The target was a protein of the hydrogenase maturation protease superfamily from Cyanobacteriota.

Target sequence: MTNDQWVVIGYGNTLRRDDGVGQVVAMEVQEWGYLGVRSLPLHQLTPELAQTLATVDGAIFVDAYPVSGETATVQVFPLRSEDADTISVGHHCDPRSLLALAQVLYNHSPSAWLVTIPAVDFEFGETLSPIAQQGVTDALIHIHRLLAIPAESPTRKSSGCVEMKEL

Starting minibinder sequence: SPSEEERRRFMAEFVREFLEHNGMSPSSIDDIMARAEGMPDERLKEAFRIVLKMFGEDYPEFAALFQ

Computed backbone of the complex, before any changes:
Amino acid sequence: MTNDQWVVIGYGNTLRRDDGVGQVVAMEVQEWGYLGVRSLPLHQLTPELAQTLATVDGAIFVDAYPVSGETATVQVFPLRSEDADTISVGHHCDPRSLLALAQVLYNHSPSAWLVTIPAVDFEFGETLSPIAQQGVTDALIHIHRLLAIPAESPTRKSSGCVEMKEL
Amino acid sequence: SPSEEERRRFMAEFVREFLEHNGMSPSSIDDIMARAEGMPDERLKEAFRIVLKMFGEDYPEFAALFQ
């Protein structure tokens, strides 16, 4: 019987260079082999993930963040329903919408964070740009720190939904 | 009332078809539909709104179902 406290969900298209950074991070976290941590490298978010989210205490979403400059850095945002529209960078199922769906369908939604990695190159290919590669390294440091925080009792505040994208 | 049950059935059928269209496994869909059957109307409406947000603005014809 597995009793995972955390899920890390890294998503994006690994055939479009920097758009694959989420999956790269998730694969590295998977290699860490931490007890109680499940890591999912995915092409995209789907509504089915609401079921997975309902089974954990903490969730970390990892996604590329398109930038045009070289000064952008990895960012870590707590996900809150009240912050609709401001942090979303996805083109598909929005992490906040998934968290809201987990709450509505399963009466549970984990504490959650979004880690964004600067991405500058979206051409066809699997090789990451130097900026994205450094971002993977930096994101792994942030994720390691987040995973060291106990996944606590759910907060009293509920989440709202942010409109994202179609699937 | 008959219209209330009718509205509830339409919302549940919409959620089912959306989940099928987006490739969710049959067992996961059945679990969600079973939970939806026992769900209060207000919670079902909320689930429906979340599903519509996931699809974006491409489904304006379903927005009236939230009135």

All structures and effects described here were predicted by computation, and none rests on a binding measurement.

## Mutant 1

The binder mutations L19→Y and G56→A together ranked worse than the starting design, which remained the template. L19, in helix 1, had rested against target P47, while loop residue G56 had no consistent contact. The mutant could not be placed reliably on the target, so the cause was unclear.

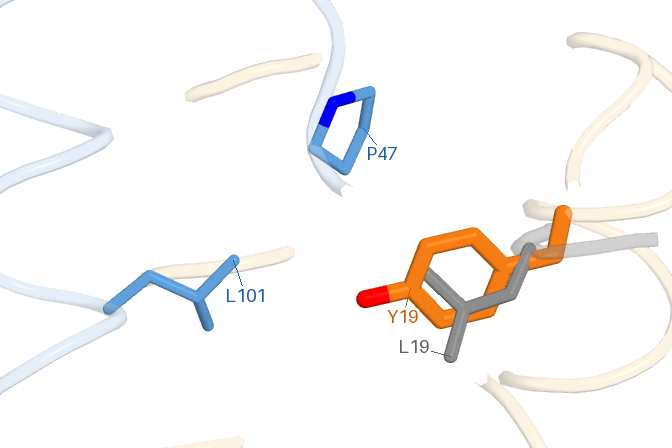
L19→Y near target P47 and L101, with the mutant overlaid on the earlier pose, the old side chain gray, the new one orange and target residues blue. Throughout, dashed lines are the polar contacts of just the one model drawn; some don't hold up in repeat predictions, and the text doesn't count them.

## Mutant 2

With R43→L in helix 3, predicted affinity rose. The arginine had lain against target V104 and hydrogen-bonded to its backbone and to target N107. Leucine only grazed V104, but the binder shifted, bringing its M39 against target V104 and its V51 against target L101. This nonpolar packing may have outweighed the lost hydrogen bonds. The mutant became the template.

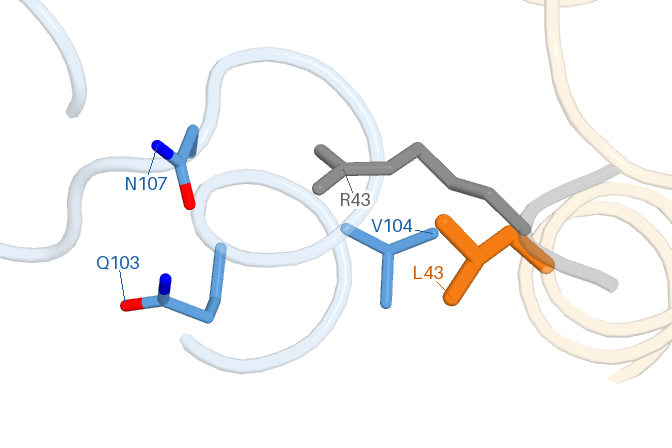
R43→L beside target Q103, V104 and N107.

## Mutant 3

The predicted effect of S28→I and I32→M, both in helix 2, was negative, and neither was kept. Binder S28 had contacted and hydrogen-bonded to target E48, while binder I32 had met target P47 and L105. Isoleucine has no hydroxyl to offer a carboxylate, a plausible cost, although no dependable model of the complex emerged.

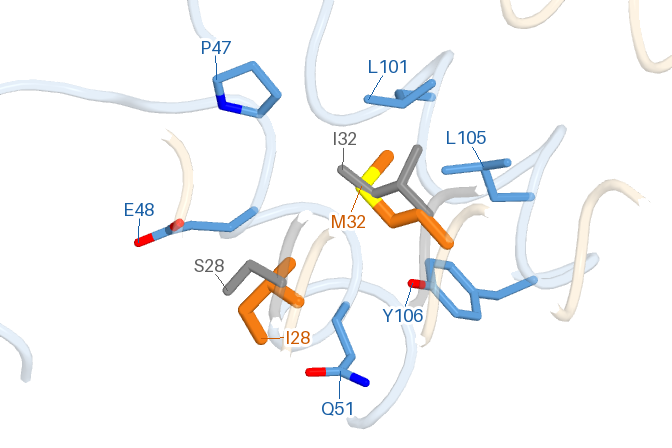
S28→I and I32→M with target residues including P47, E48 and L105.

## Mutant 4

Pairing I32→M with R35→N ranked far worse, leaving the template unchanged. In helix 2, I32 had touched target P47 and L105, and R35 had lain along target L105 and Y106, donating a hydrogen bond to the L105 backbone. The mutant's placement was uncertain, and this pair alone could not show which mutation was responsible.

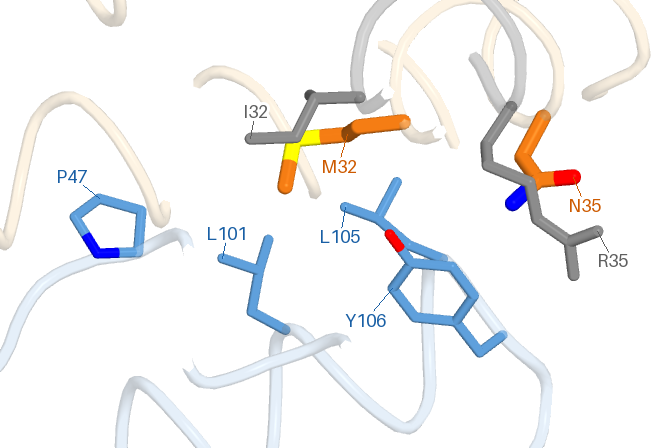
I32→M and R35→N near target P47, L101, L105 and Y106.

## Mutant 5

The modelled interaction weakened with S25→R and K53→R, and both were dropped. Binder loop residue 25 went from a marginal contact with target E48 to a salt bridge, but neighbouring M24 lost its packing against that glutamate. In helix 3, R53 skimmed target A84 and D85 as lysine had, and also S97. The new charge pair may not have repaid the lost packing.

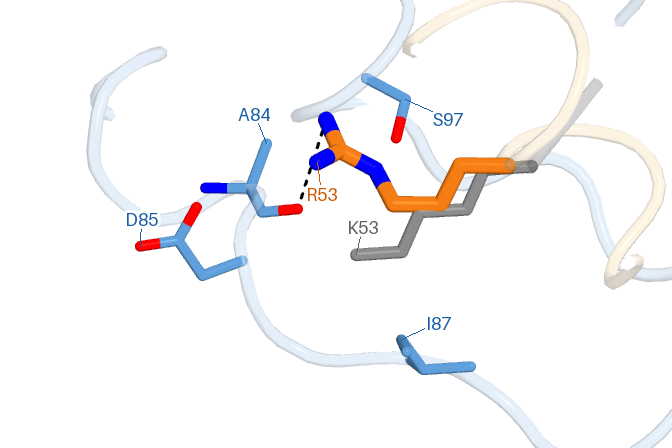
K53→R near target A84, D85, I87 and S97.

## Mutant 6

On its own, R35→N caused predicted affinity to fall sharply, and the template was retained. No reliable binding arrangement was found. Asparagine is much shorter than arginine and probably could not reproduce its packing along target L105 and Y106. This mutation could therefore account for the large loss in mutant 4.

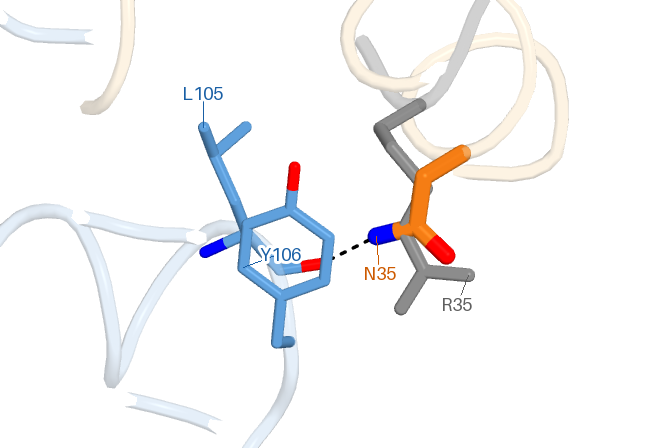
R35→N beside target L105 and Y106.

## Mutant 7

The loop mutation S25→D was expected to reduce affinity and was not adopted. Serine had lightly touched target E48, so aspartate may have introduced repulsion between like charges. The mutant's position on the target was too uncertain to confirm this.

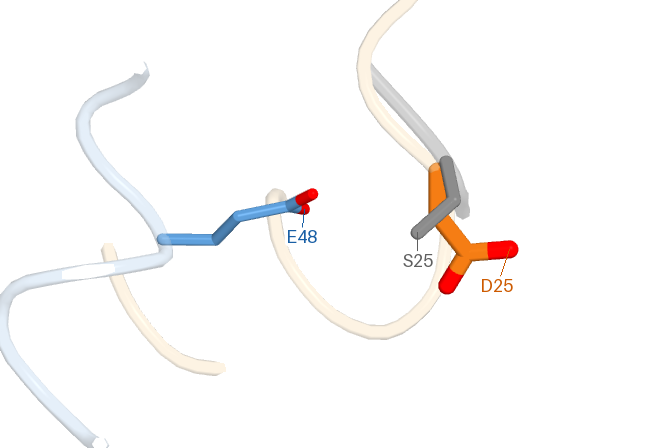
S25→D near target E48.

## Mutant 8

Together, M39→Y and F55→T had a strongly negative predicted effect and were discarded. Binder loop residue M39 had leaned on target V104 and L105, and F55, in helix 3, on target P47. A rigid ring at 39 or a small polar group at 55 could have disturbed this packing, but no trustworthy complex was available to distinguish them.

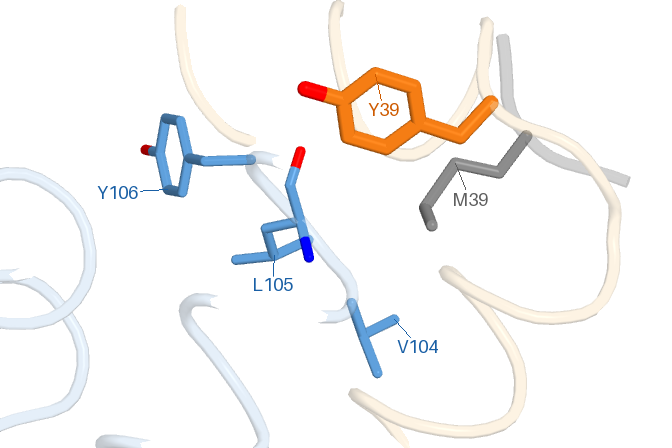
M39→Y near target V104, L105 and Y106, with the mutant overlaid on the earlier pose.

## Mutant 9

Together, M39→L and M54→I strengthened the modelled interaction, and both entered the template. In the binder's loop, leucine only brushed target V104 and L105, where methionine had packed. In helix 3, I54 kept methionine's contacts with target P47, C93, S97 and L98 and added T46. The branched, less flexible isoleucine may have suited this largely nonpolar pocket, although neither mutation was tested alone.

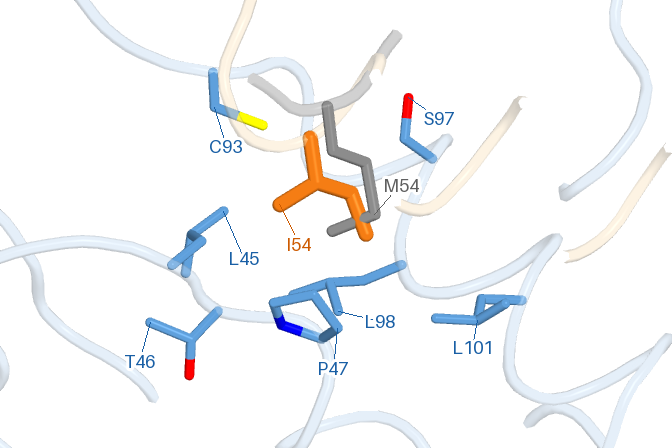
M54→I among target residues including T46, P47, C93, S97 and L98.

## Mutant 10

Predicted affinity fell steeply with R35→I and I54→W, so the template stood. Isoleucine could not make the hydrogen bond from binder R35 to the target L105 backbone, and tryptophan may have been too bulky for the pocket around target P47, C93 and L98. Both explanations remained tentative because the mutant had no well-defined placement.

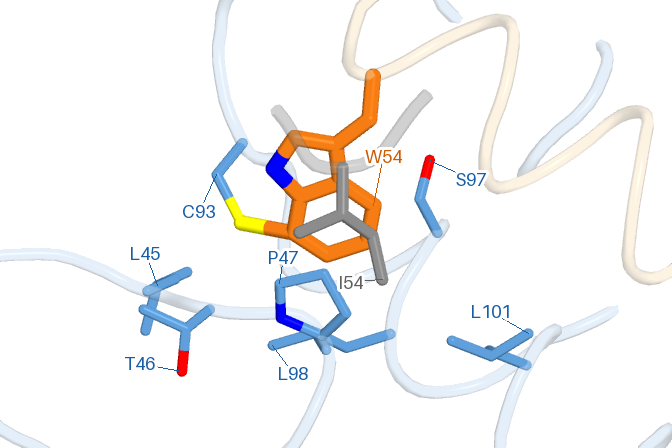
I54→W among target residues including P47, C93, L98 and L101.

## Mutant 11

F10→L, in helix 1, left the ranking essentially unchanged and was not carried forward. Neither side chain made a persistent contact with the target, consistent with a position outside the interface.

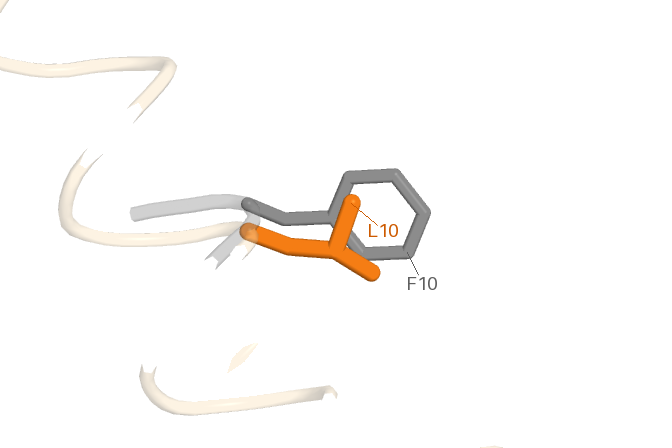
F10→L, with no target residue close enough to be drawn.

## Mutant 12

The combination of D31→L and I54→V ranked far worse and was set aside. In helix 2, L31 grazed target Q51, as aspartate had, and also Y106. Binder V54 touched the same target residues as isoleucine, so the contacts did not explain the loss. Valine, one carbon smaller, may have filled the pocket less completely, but a cost from L31 was also possible.

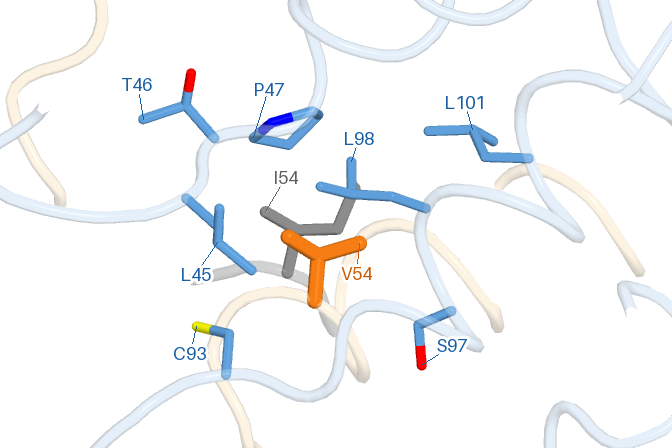
I54→V among target residues including T46, P47, C93, S97 and L98.

## Mutant 13

With S28→N and L39→K, the modelled interaction became much weaker, and neither was retained. The binder could not be positioned with confidence. Asparagine may have disrupted the geometry of serine's hydrogen bond to target E48, while lysine put a charge where leucine had skirted the nonpolar target residues V104 and L105.

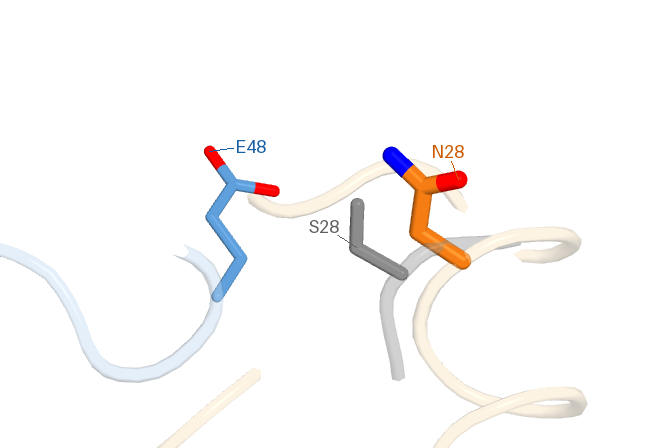
S28→N beside target E48, with the mutant overlaid on the earlier pose.

## Mutant 14

The loop mutation L39→W lowered predicted affinity and was not kept. Tryptophan made fuller contact with target L105 than leucine had, and the binder moved. Its F18 and N22 reached target P47, and its S28 gained a hydrogen bond to target Q51. However, binder S28, I32 and R35 lost their packing against target E48, P47 and L105, respectively. Accommodating the large ring apparently cost helix 2 more than was gained elsewhere.

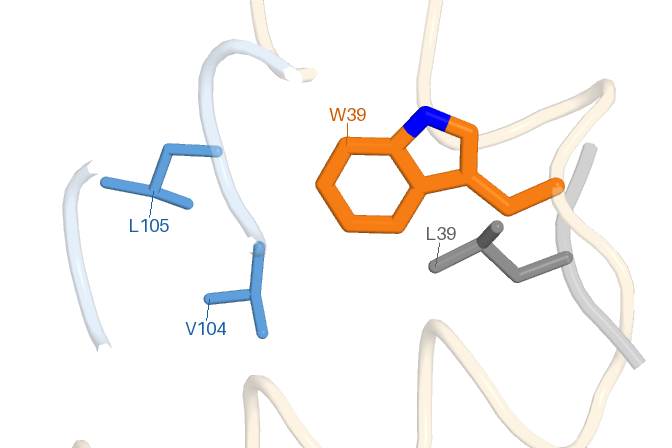
L39→W near target V104 and L105, with the old binder overlaid on the new pose.

## Mutant 15

D31→V with I50→R was expected to reduce affinity greatly, and the template was unchanged. Binder D31 had made only glancing contact with target Q51, whereas I50, in helix 3, had nestled against target S97, A100 and L101. A long, charged side chain on that mostly nonpolar surface was a likely problem, but it was not isolated and the modelled complex was unreliable.

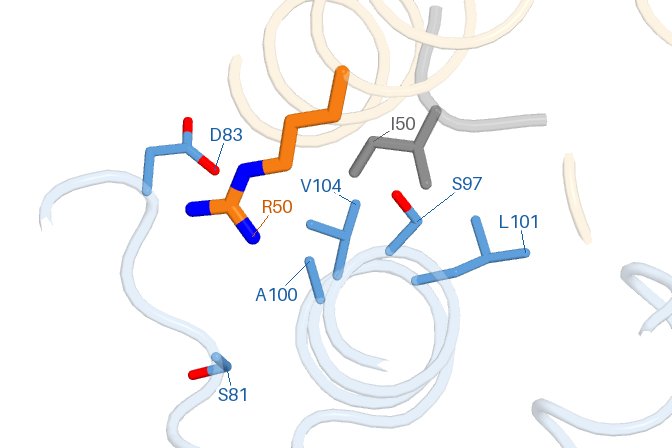
I50→R near target residues including S97, A100 and L101, with the mutant overlaid on the earlier pose.

## Mutant 16

R35→L ranked worse and did not replace the template. Leucine still lay against target Y106 but lost both the packing and the backbone hydrogen bond with target L105. The penalty was milder than for asparagine, suggesting that a nonpolar side chain could partly substitute for arginine's aliphatic stem.

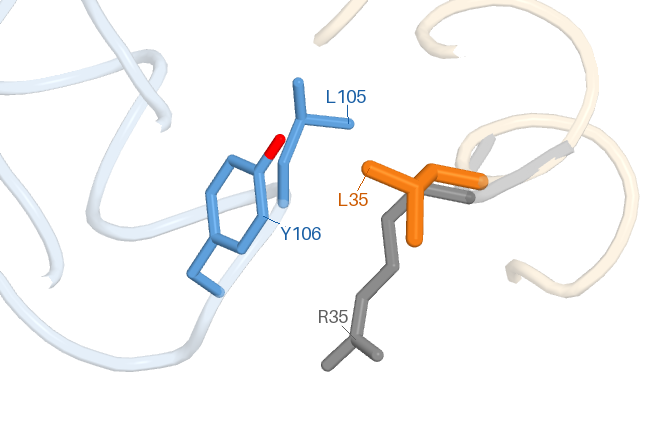
R35→L beside target L105 and Y106.

## Mutant 17

The predicted effect of D31→E and F55→Y was positive, and this mutant became the template. Where aspartate had scarcely reached target Q51, the longer glutamate rested against it and hydrogen-bonded to target Y106. Binder Y55 preserved phenylalanine's contact with target P47. The extra reach at position 31 offered the clearest explanation, though a contribution from the tyrosine could not be excluded.

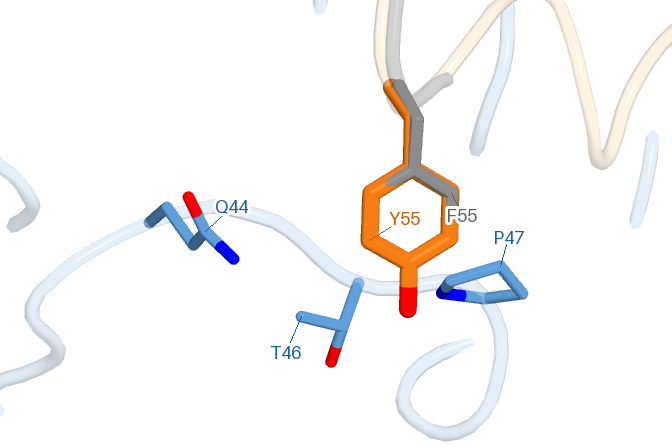
F55→Y near target Q44, T46 and P47.

## Mutant 18

Introduced into the new template, R35→N made the modelled interaction far weaker and was rejected. Arginine had stretched across target L105 and Y106, whereas asparagine touched L105 and hydrogen-bonded to Y106. Binder E31 lost its contact with target Q51 and its own hydrogen bond to Y106, and binder I54 lost target C93. The new bond thus seemed to come at the expense of a wider set of interactions.

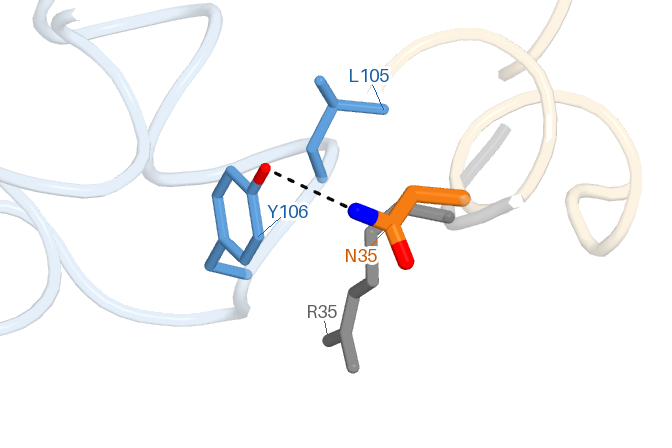
R35→N with target L105 and Y106.

## Mutant 19

Predicted affinity fell markedly with L19→F and N22→L in helix 1, and neither was adopted. Both new side chains settled against target P47, which L19 had only brushed and N22 had not steadily touched. Binder V51 lost contact with P47, binder I54 lost target T46, and the hydrogen bond from binder E31 moved from target Y106 to Q51. Helix 1 may have competed with helix 3 for the same surface.

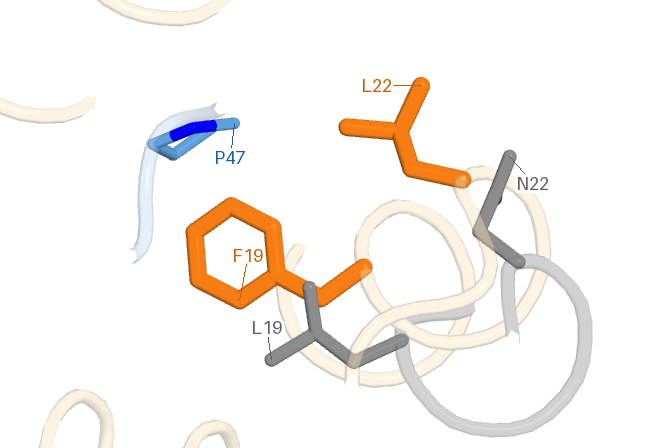
L19→F and N22→L beside target P47.

## The final design and the preferences of the target

The best design was mutant 17, which carried R43→L, M39→L, M54→I, D31→E and F55→Y. It ranked far better than the starting design, and its interface was predicted with confidence.

Final sequence: SPSEEERRRFMAEFVREFLEHNGMSPSSIDEIMARAEGLPDELLKEAFRIVLKIYGEDYPEFAALFQ

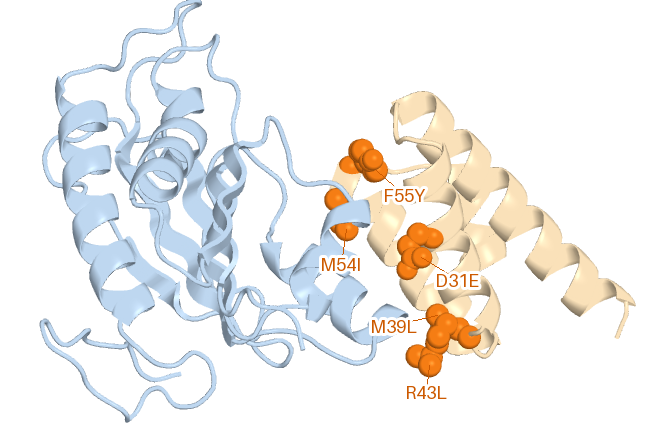
The final complex, with the target pale blue, the binder pale orange and side chains that differ from the start shown as orange spheres.

The predictions favored a binder whose helix 3 covered the target's largely nonpolar surface with medium-sized aliphatic side chains. Binder I54 occupied the pocket formed by target T46, P47, C93, S97, L98 and L101. Alongside it, binder I50 met target S97, A100 and L101, and binder V51 bridged target P47 and L101. An aromatic residue at binder position 55 lay against target P47, and binder E46 against target V104. Mutants carrying W54, V54, R50 or T55 all ranked far worse, although each included a second mutation.

Along helix 2, the favored side chains combined packing with polar chemistry: a small hydroxyl at 28 for target E48, glutamate at 31 for target Q51 and Y106, and arginine at 35 across target L105 and Y106. The arginine had the firmest support, since every single replacement lowered predicted affinity. Binder M24 and I32 supplied further nonpolar contact around target P47. At the edge near target V104, the predictions preferred leucine to arginine at binder position 43 and to tryptophan at 39.

The predictions argued against shortening binder residue 35, placing either charge at 25, or adding bulk to helix 1 near target P47, though some of this evidence came from paired mutations. An added salt bridge, hydrogen bond or aromatic contact was not favored when it displaced existing packing elsewhere in the interface.